The target was a SPOR domain-containing protein from Azospirillum sp. TSO22-1, possibly a single domain of it.

Target sequence: MPQPPAAEPAAKAEPAAGGVQAQIGTYVSDARAAAEWERLKKRLSPVLDSYDPLYVPQTRSTDGRTLWLVRVGSFASRDEATRFCDEVKAKGHPDCKPILRP

Starting minibinder sequence: DLYYFYYLFRRDGYSEEIARLLLRNFRRYLRRRGGAQGEEELLDAFYTFFPNVIEHAEEEGADEAYYEYILRENDFSDEEIEQFLRYLRQQQQ

Co-folded model of the target and the binder:
């Protein structure tokens, strides 16, 4: 029985302090997003230890598929988010990008 | 196998030339990350690497320097970056 509905949607994107975030993954379900966050927290220790995940649903206009973005933040600038992403990539996770307008 | 993603690029509105360029770079990305185990992980990789990076940059209204930076961070070659930027200039008219 697939089809876990999003009985409780992830927090909607709200203005974050500082305004800049880093996106470390995009997943086809909220369950996968949460599971991958827990794996990454352990594999990238301690880079993620001081951050809480933000799970953002995003529905594509082209095909109606809902994706689940995993973001962290806030950062005071793009440079700070970039340095965070450099650390994430150095630990072996290549999927990190700054998000300037969350 | 990966031809399905060429179709997805075409459905997203990319020309045949750009869709082939993106597919080539998606293959390179997959090798760099160690592949994907099953359909769900493959789709995660696709939606992490290509559409969200490019679509978000377009939403930001980013200049060409930002596009060049993002493409270079995703291992596009200089020639591929110029090809993609040329395409973007044509779409912005």
């Amino acid at each position: 029985m697939p089809q876990p509905p999003a009985a409780e949607p992830a927090a909607k994107a709200e203005p974050a302090a500082g305004g800049v975030q880093a996106q470390i993954g995009t997943y086809v379900s909220d369950a996968r997003a949460a599971a991958e966050w827990e794996r990454l927290k352990k594999r990238l220790s301690p880079v993620l230890d001081s951050y809480d995940p933000l799970y953002v649903p995003q529905t594509r206009s082209t095909d109606g598929r809902t994706l689940w973005l995993v973001r962290v933040g806030s950062f005071a600038s793009r440079d700070e988010a970039t340095r965070f992403c450099d650390e994430v990539k150095a630990k072996g996770h290549p999927d990190c990008k700054p998000i300037l307008r969350p | 196998d990966l031809y399905y993603f060429y179709y997805l690029f075409r459905r997203d509105g990319y020309s045949e030339e750009i869709a082939r360029l993106l597919l080539r770079n998606f293959r390179r990305y997959l090798r760099r990350r160690g592949g994907a185990q099953g359909e769900e992980e493959l789709l995660d990789a696709f939606y992490t690497f290509f559409p969200n990076v490019i679509e978000h940059a377009e939403e930001e209204g980013a200049d060409e320097a930002y596009y060049e930076y993002i493409l270079r961070e995703n291992d596009f070659s200089d020639e591929e970056i110029e090809q993609f930027l040329r395409y973007l200039r044509q779409q912005q008219q």

All structures and binding outcomes described here were predicted by a model, and none was measured.

The first mutant carried T48Y, in helix 3 of the binder. T48 had hydrogen-bonded to the backbone of target T26 and rested against target D95. Predicted binding was about the same, so the starting design remained the template, the best design so far and the base for the next mutant. The model could not place the mutant reliably, leaving the contacts of the much larger tyrosine unknown.

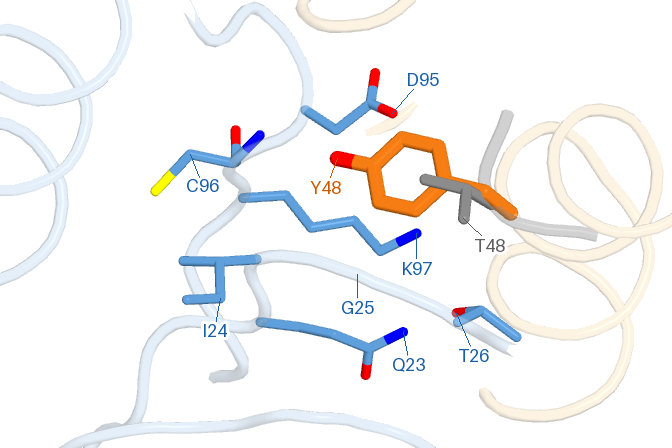
T48Y near target G25, T26, D95 and K97, with the old side chain in gray, the new one in orange and target residues in blue. In every panel, a dashed line is a polar contact in that particular model; the description keeps to bonds found in a majority of the models.

E40K and L43P were made together in helix 3, where E40 had lain against target R32 and L43 had grazed target V28. The calculation disfavored the pair and gave no dependable pose. A lysine could be repelled by target R32, and proline, which lacks a backbone NH, could disrupt the helix, but the two effects were not separated.

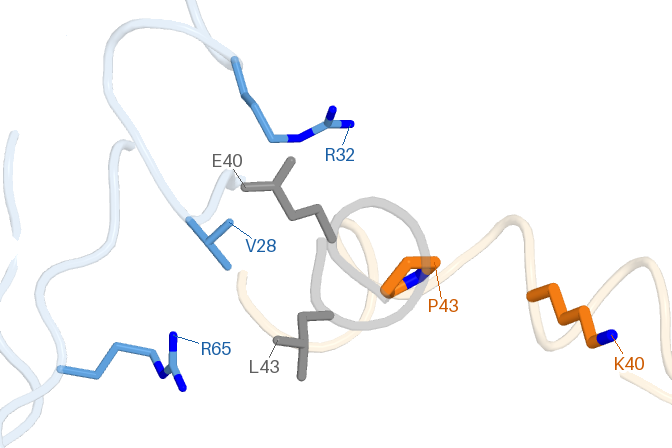
E40K and L43P laid onto the template's pose, with target V28, R32 and R65.

G61S changed a binder loop glycine that had only brushed target R101. The calculation was indifferent, and the template was kept. The binding pose was too uncertain to show whether the serine's hydroxyl found a partner.

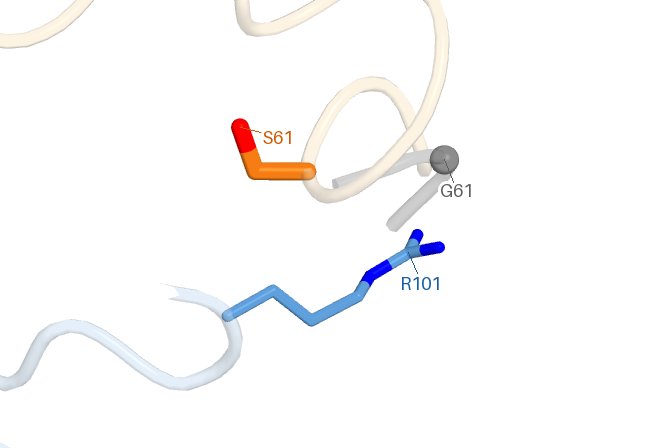
G61S laid onto the template's pose, beside target R101.

The next mutant combined R11Y in helix 1 with Y29R in helix 2. R11 had formed a salt bridge with target D63, while Y29 had leaned on target D95 and hydrogen-bonded to it. The result was a predicted loss, with no trustworthy pose. Giving up those interactions may have mattered, although neither mutation could be blamed individually.

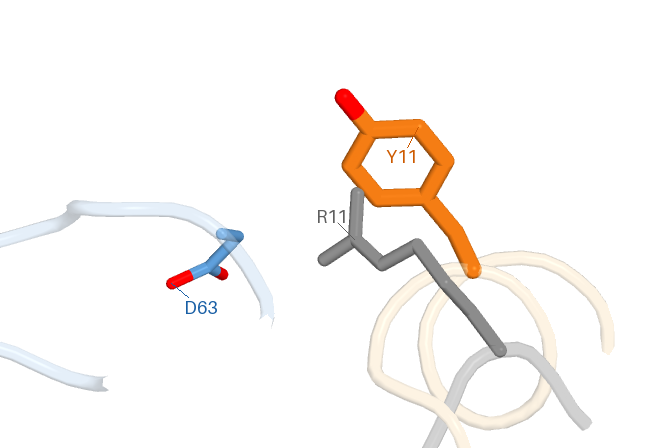
R11Y laid onto the template's pose, beside target D63.

Y47L replaced a helix 3 tyrosine that had nestled among target V28, R60, R65 and L67. By the model, this mutant was less likely to bind, and its placement was unresolved. Leucine is hydrophobic but shorter and not flat, so it probably covered the aliphatic side chains and arginine stems less well than the ring had.

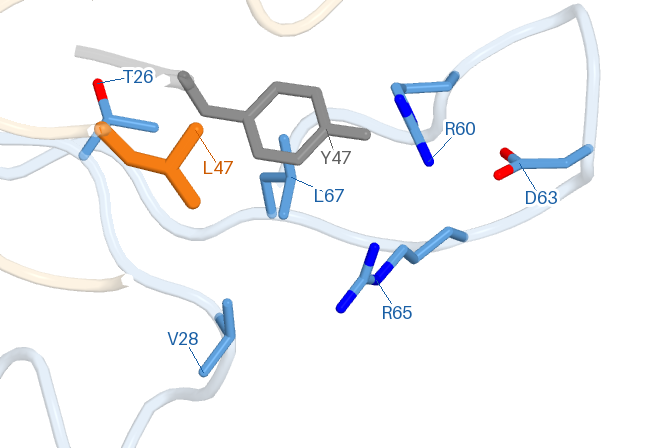
Y47L among target V28, R60, R65 and L67.

E55D shortened a helix 3 side chain that had made a salt bridge with target R60. There was neither a predicted gain nor a loss, and E55 stayed. The aspartate hardly reached the arginine, suggesting that this bridge contributed little.

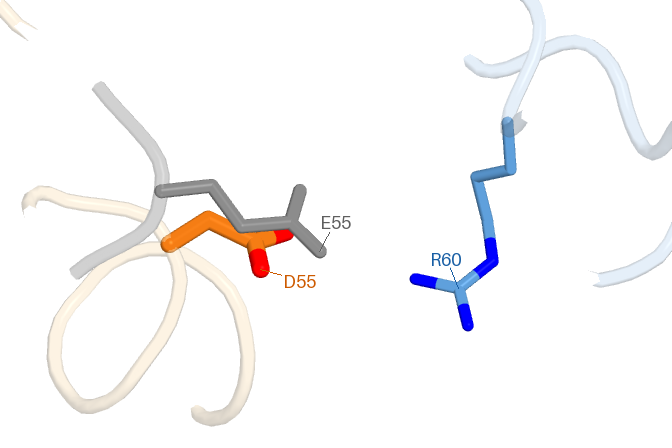
E55D beside target R60.

Y29F removed the hydroxyl from the helix 2 tyrosine that had both contacted and hydrogen-bonded to target D95. The model rated it level with the template, which was retained. The phenylalanine made only a glancing contact with target D95, so the hydrogen bond appeared dispensable in this design.

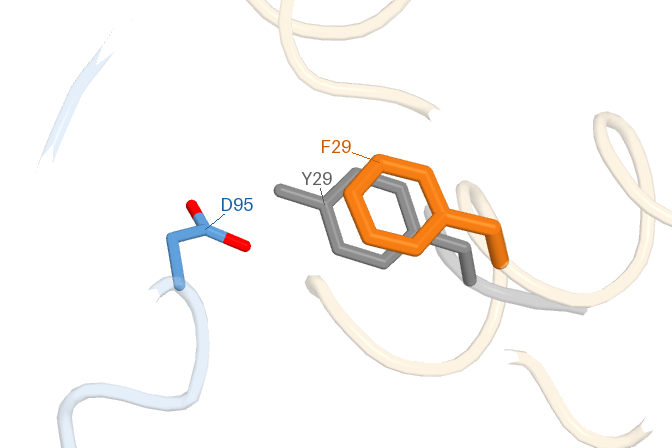
Y29F beside target D95.

D12N neutralized a helix 1 aspartate that had paired with target R60. Predicted binding hardly moved, and the mutation was not kept. N12 just grazed target T62, the binder shifted, and the salt bridge from binder E73 to target K89 disappeared. Neither ion pair seemed essential, perhaps because exposed charges are already well solvated by water.

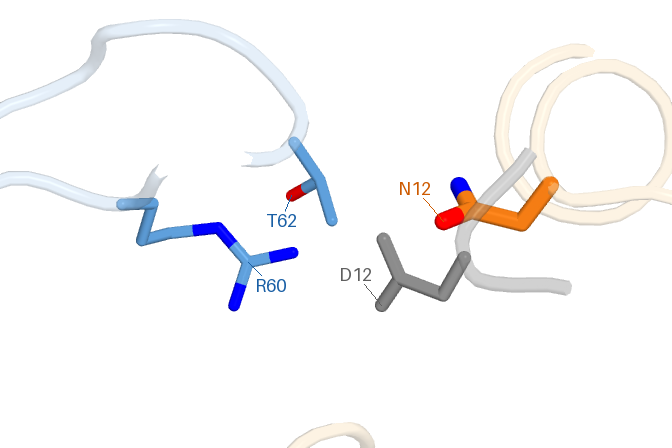
D12N with target R60 and T62.

P51Y replaced a proline within helix 3 that had made only faint contact with target R60. The calculation favored it, and it became the template. Y51 lay against target Q23, L69 and K97 and hydrogen-bonded to target R71. Binder Y47 also gained a hydrogen bond to target R65, and binder H56 met target K97. The ring probably filled unused space over the target's strands, and removing proline may also have steadied the helix.

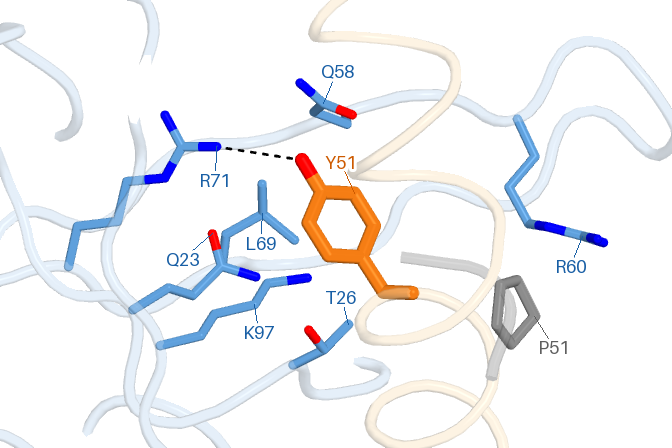
P51Y with target Q23, R60, L69, R71 and K97.

Y47D put a carboxylate in place of the binder ring that had contacted target V28, R60, R65 and L67 and hydrogen-bonded to R65. The predicted loss was large, and no reliable pose emerged. Despite the nearby arginines, a small acid apparently could not make up for the lost aromatic surface.

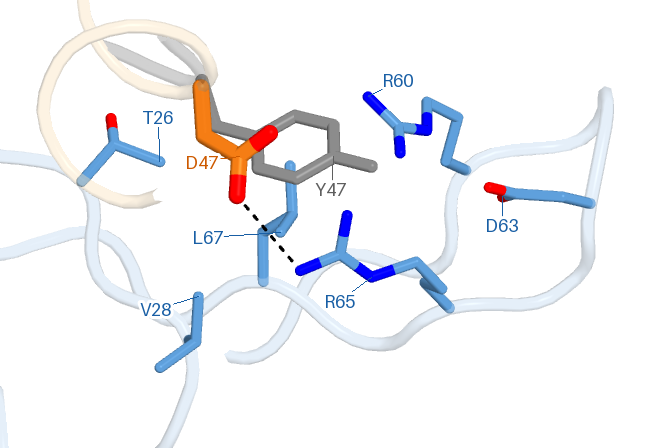
Y47D among target V28, R60, D63, R65 and L67.

R11Q removed a helix 1 charge that had paired with target D63 but also sat close to the positive target R60. The mutant was about as likely to bind, by the model, and was set aside. Q11 had no lasting contact, and two others lapsed, from binder H56 to target K97 and from binder E60 to target R101. Losing an attraction and a repulsion together may have evened out.

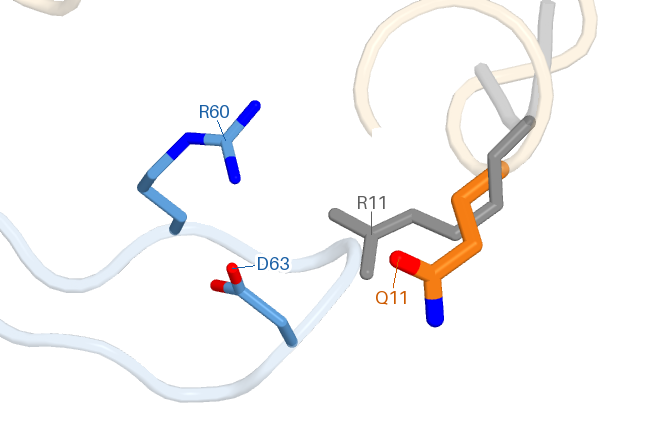
R11Q with target R60 and D63.

T48N returned to the helix 3 threonine that had touched target D95 and hydrogen-bonded to the backbone of target T26. It brought a predicted gain and was carried forward. N48 kept the hydrogen bond while fitting against target G25, T26 and D95. Elsewhere, binder N52 hydrogen-bonded to target Q23, and target R71 exchanged its bond to binder Y51 for a salt bridge with binder E60. The gain could have come from the closer fit against the strand or from these rearrangements.

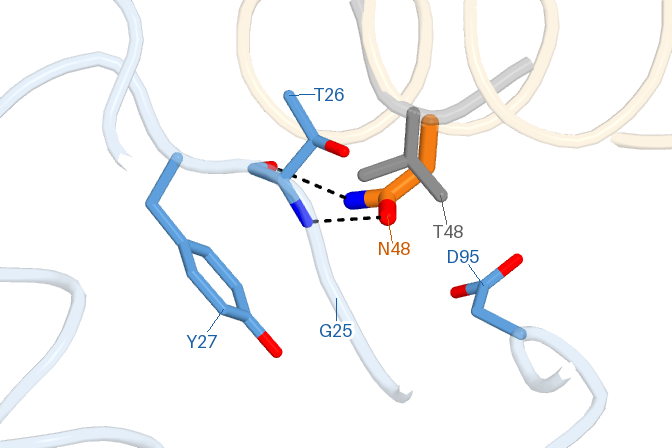
T48N with target G25, T26, Y27 and D95.

I70H and E73D were introduced together in helix 4. I70 had rested on target K97, and in this template E73 had scarcely reached target K89. By the model, the double mutant was more likely to bind, and both mutations entered the template. H70 stayed against target K97, and D73 formed a salt bridge with target K89. Binder N52 and Y66 gained hydrogen bonds to target D95 and K97, respectively, while the bridge from binder E60 to target R71 was among the contacts lost. Polar side chains may have suited this lysine-bearing surface, but neither mutation was tested alone.

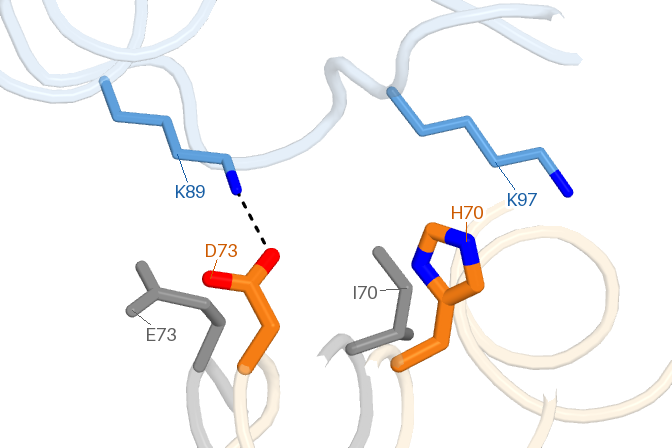
I70H and E73D with target K89 and K97.

N48S was paired with D63S in a binder loop. N48 had contacted target G25, T26 and D95, whereas binder D63 had no regular partner. The calculation showed no clear preference, so the template stood. S48 kept only the hydrogen bond to the backbone of target T26. The pose shifted, with binder R33 bridging to target D95 and binder Y51 leaving target T26, L67 and L69 for Q23. The new contacts may have offset the lost ones.

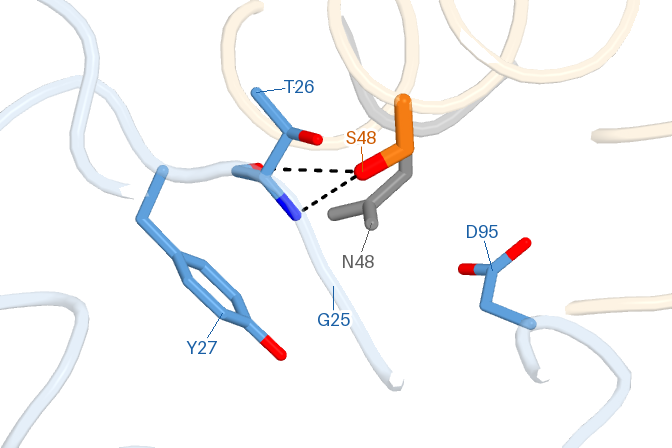
N48S with target G25, T26, Y27 and D95.

Y47K placed a lysine where the binder's tyrosine had sat among target V28, R60, R65 and L67, hydrogen-bonded to R65. It was strongly disfavored by the calculation, which settled on no clear pose. Repulsion from the arginines was plausible, but since leucine and aspartate had also fared poorly, the likelier common cause was loss of the tyrosine itself.

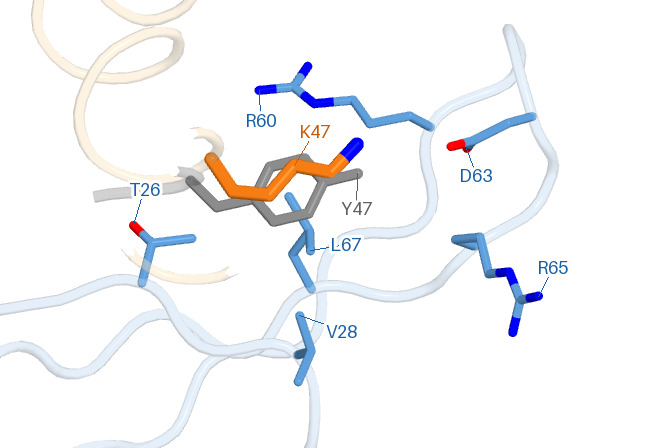
Y47K among target V28, R60, D63, R65 and L67.

D75A removed the charge from a binder loop residue that had no persistent contact with the target. A predicted gain followed, and A75 joined the template. The alanine made no steady contact either. Binder H56 hydrogen-bonded to target K97 as binder Y66 let go of it, and binder E58 gained a hydrogen bond to target Q58 and a salt bridge with target R71. The effect was presumably indirect, since contacts at the mutated site did not explain it.

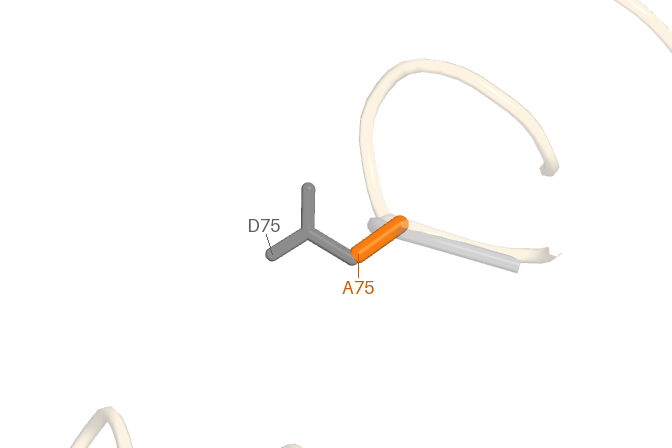
D75A, with no target residue close enough to be drawn.

N74E added a negative charge in helix 4, where N74 had not engaged the target consistently. The calculation favored the mutant, making it the new template. E74 formed a salt bridge with target K97, and binder Y51 and N52 also closed against that lysine. Y51 regained target Q23 while leaving target T26, Q58 and L67. Complementing the lysine's charge was the likely benefit.

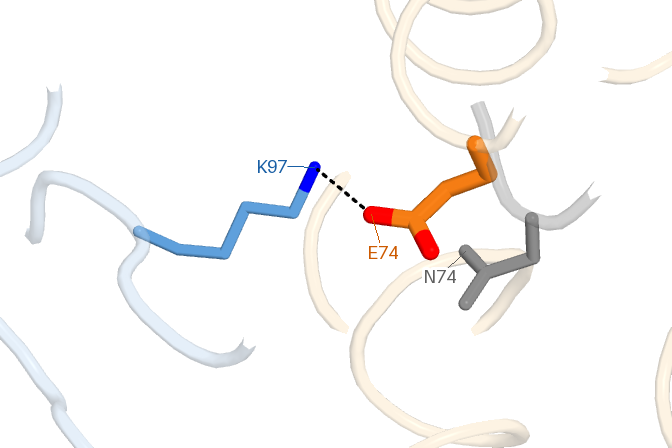
N74E beside target K97.

Y69R and R72V altered two helix 4 residues facing the target's proline-rich N-terminal segment. Y69 had lain along target P5, A7, E8 and P9, and R72 against target P4. By the model, this mutant was far less likely to bind, and it was dropped. Neither new residue held a contact, and the pose shifted. Binder E60 lost its hydrogen bond to the backbone of target L100, and binder D73 its salt bridge with target K97. Aromatic rings stack well on prolines, so losing Y69 was a plausible cause, though its effect was not separated from that of R72V.

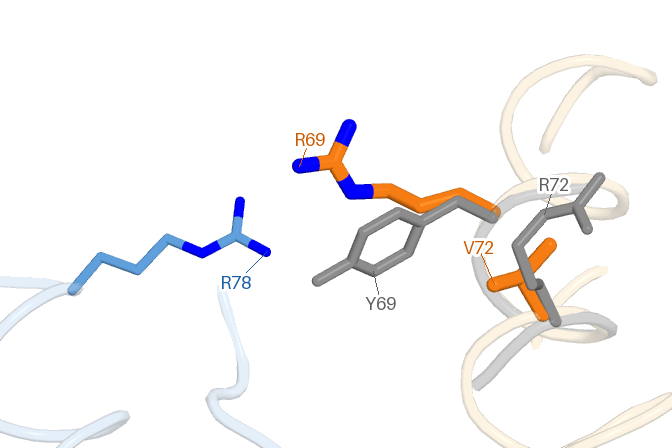
Y69R and R72V near target R78, with the template laid onto the mutant's pose.

The best design overall was the template reached with N74E, which carried T48N, P51Y, I70H, E73D, N74E and D75A. It showed a large predicted gain over the start, and its interface was modelled with confidence.

Final minibinder sequence: DLYYFYYLFRRDGYSEEIARLLLRNFRRYLRRRGGAQGEEELLDAFYNFFYNVIEHAEEEGADEAYYEYHLRDEAFSDEEIEQFLRYLRQQQQ

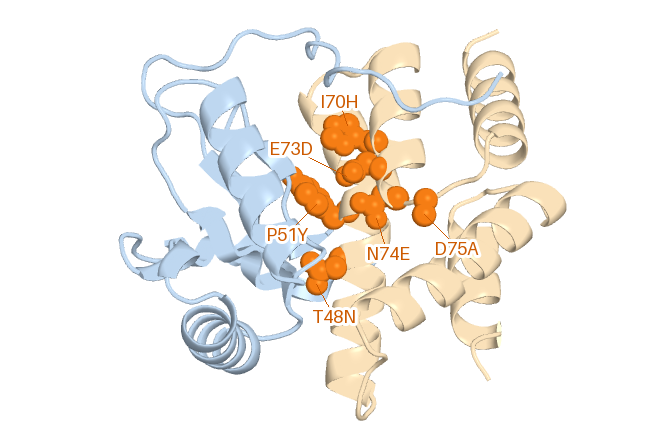
The final complex, with the target in pale blue, the binder in pale orange and side chains that differ from the start as orange spheres.

The predictions favored a binder whose interface was carried by helices 3 and 4. In helix 3, they favored tyrosine at position 47, among target V28, R60, R65 and L67, and a second tyrosine at 51, against target Q23 and K97. Position 48 suited a compact polar side chain able to bond to the backbone of target T26: asparagine was preferred to threonine, and serine matched asparagine in a double mutant. Binder D44, paired with target R32, and binder N52, bonded to target D95, were part of the interface but were never varied.

In helix 4, the model favored H70 with acids at 73 and 74, facing target K89 and K97, followed by alanine rather than aspartate at loop position 75. Binder Y66 and Y69 lay along the target's N-terminal segment. Conservative single mutations at binder positions 11, 12, 29 and 55 made little difference. The changes to avoid, by the calculation, were replacing Y47 with leucine or especially a charged residue, and the pairs E40K with L43P, R11Y with Y29R, and Y69R with R72V.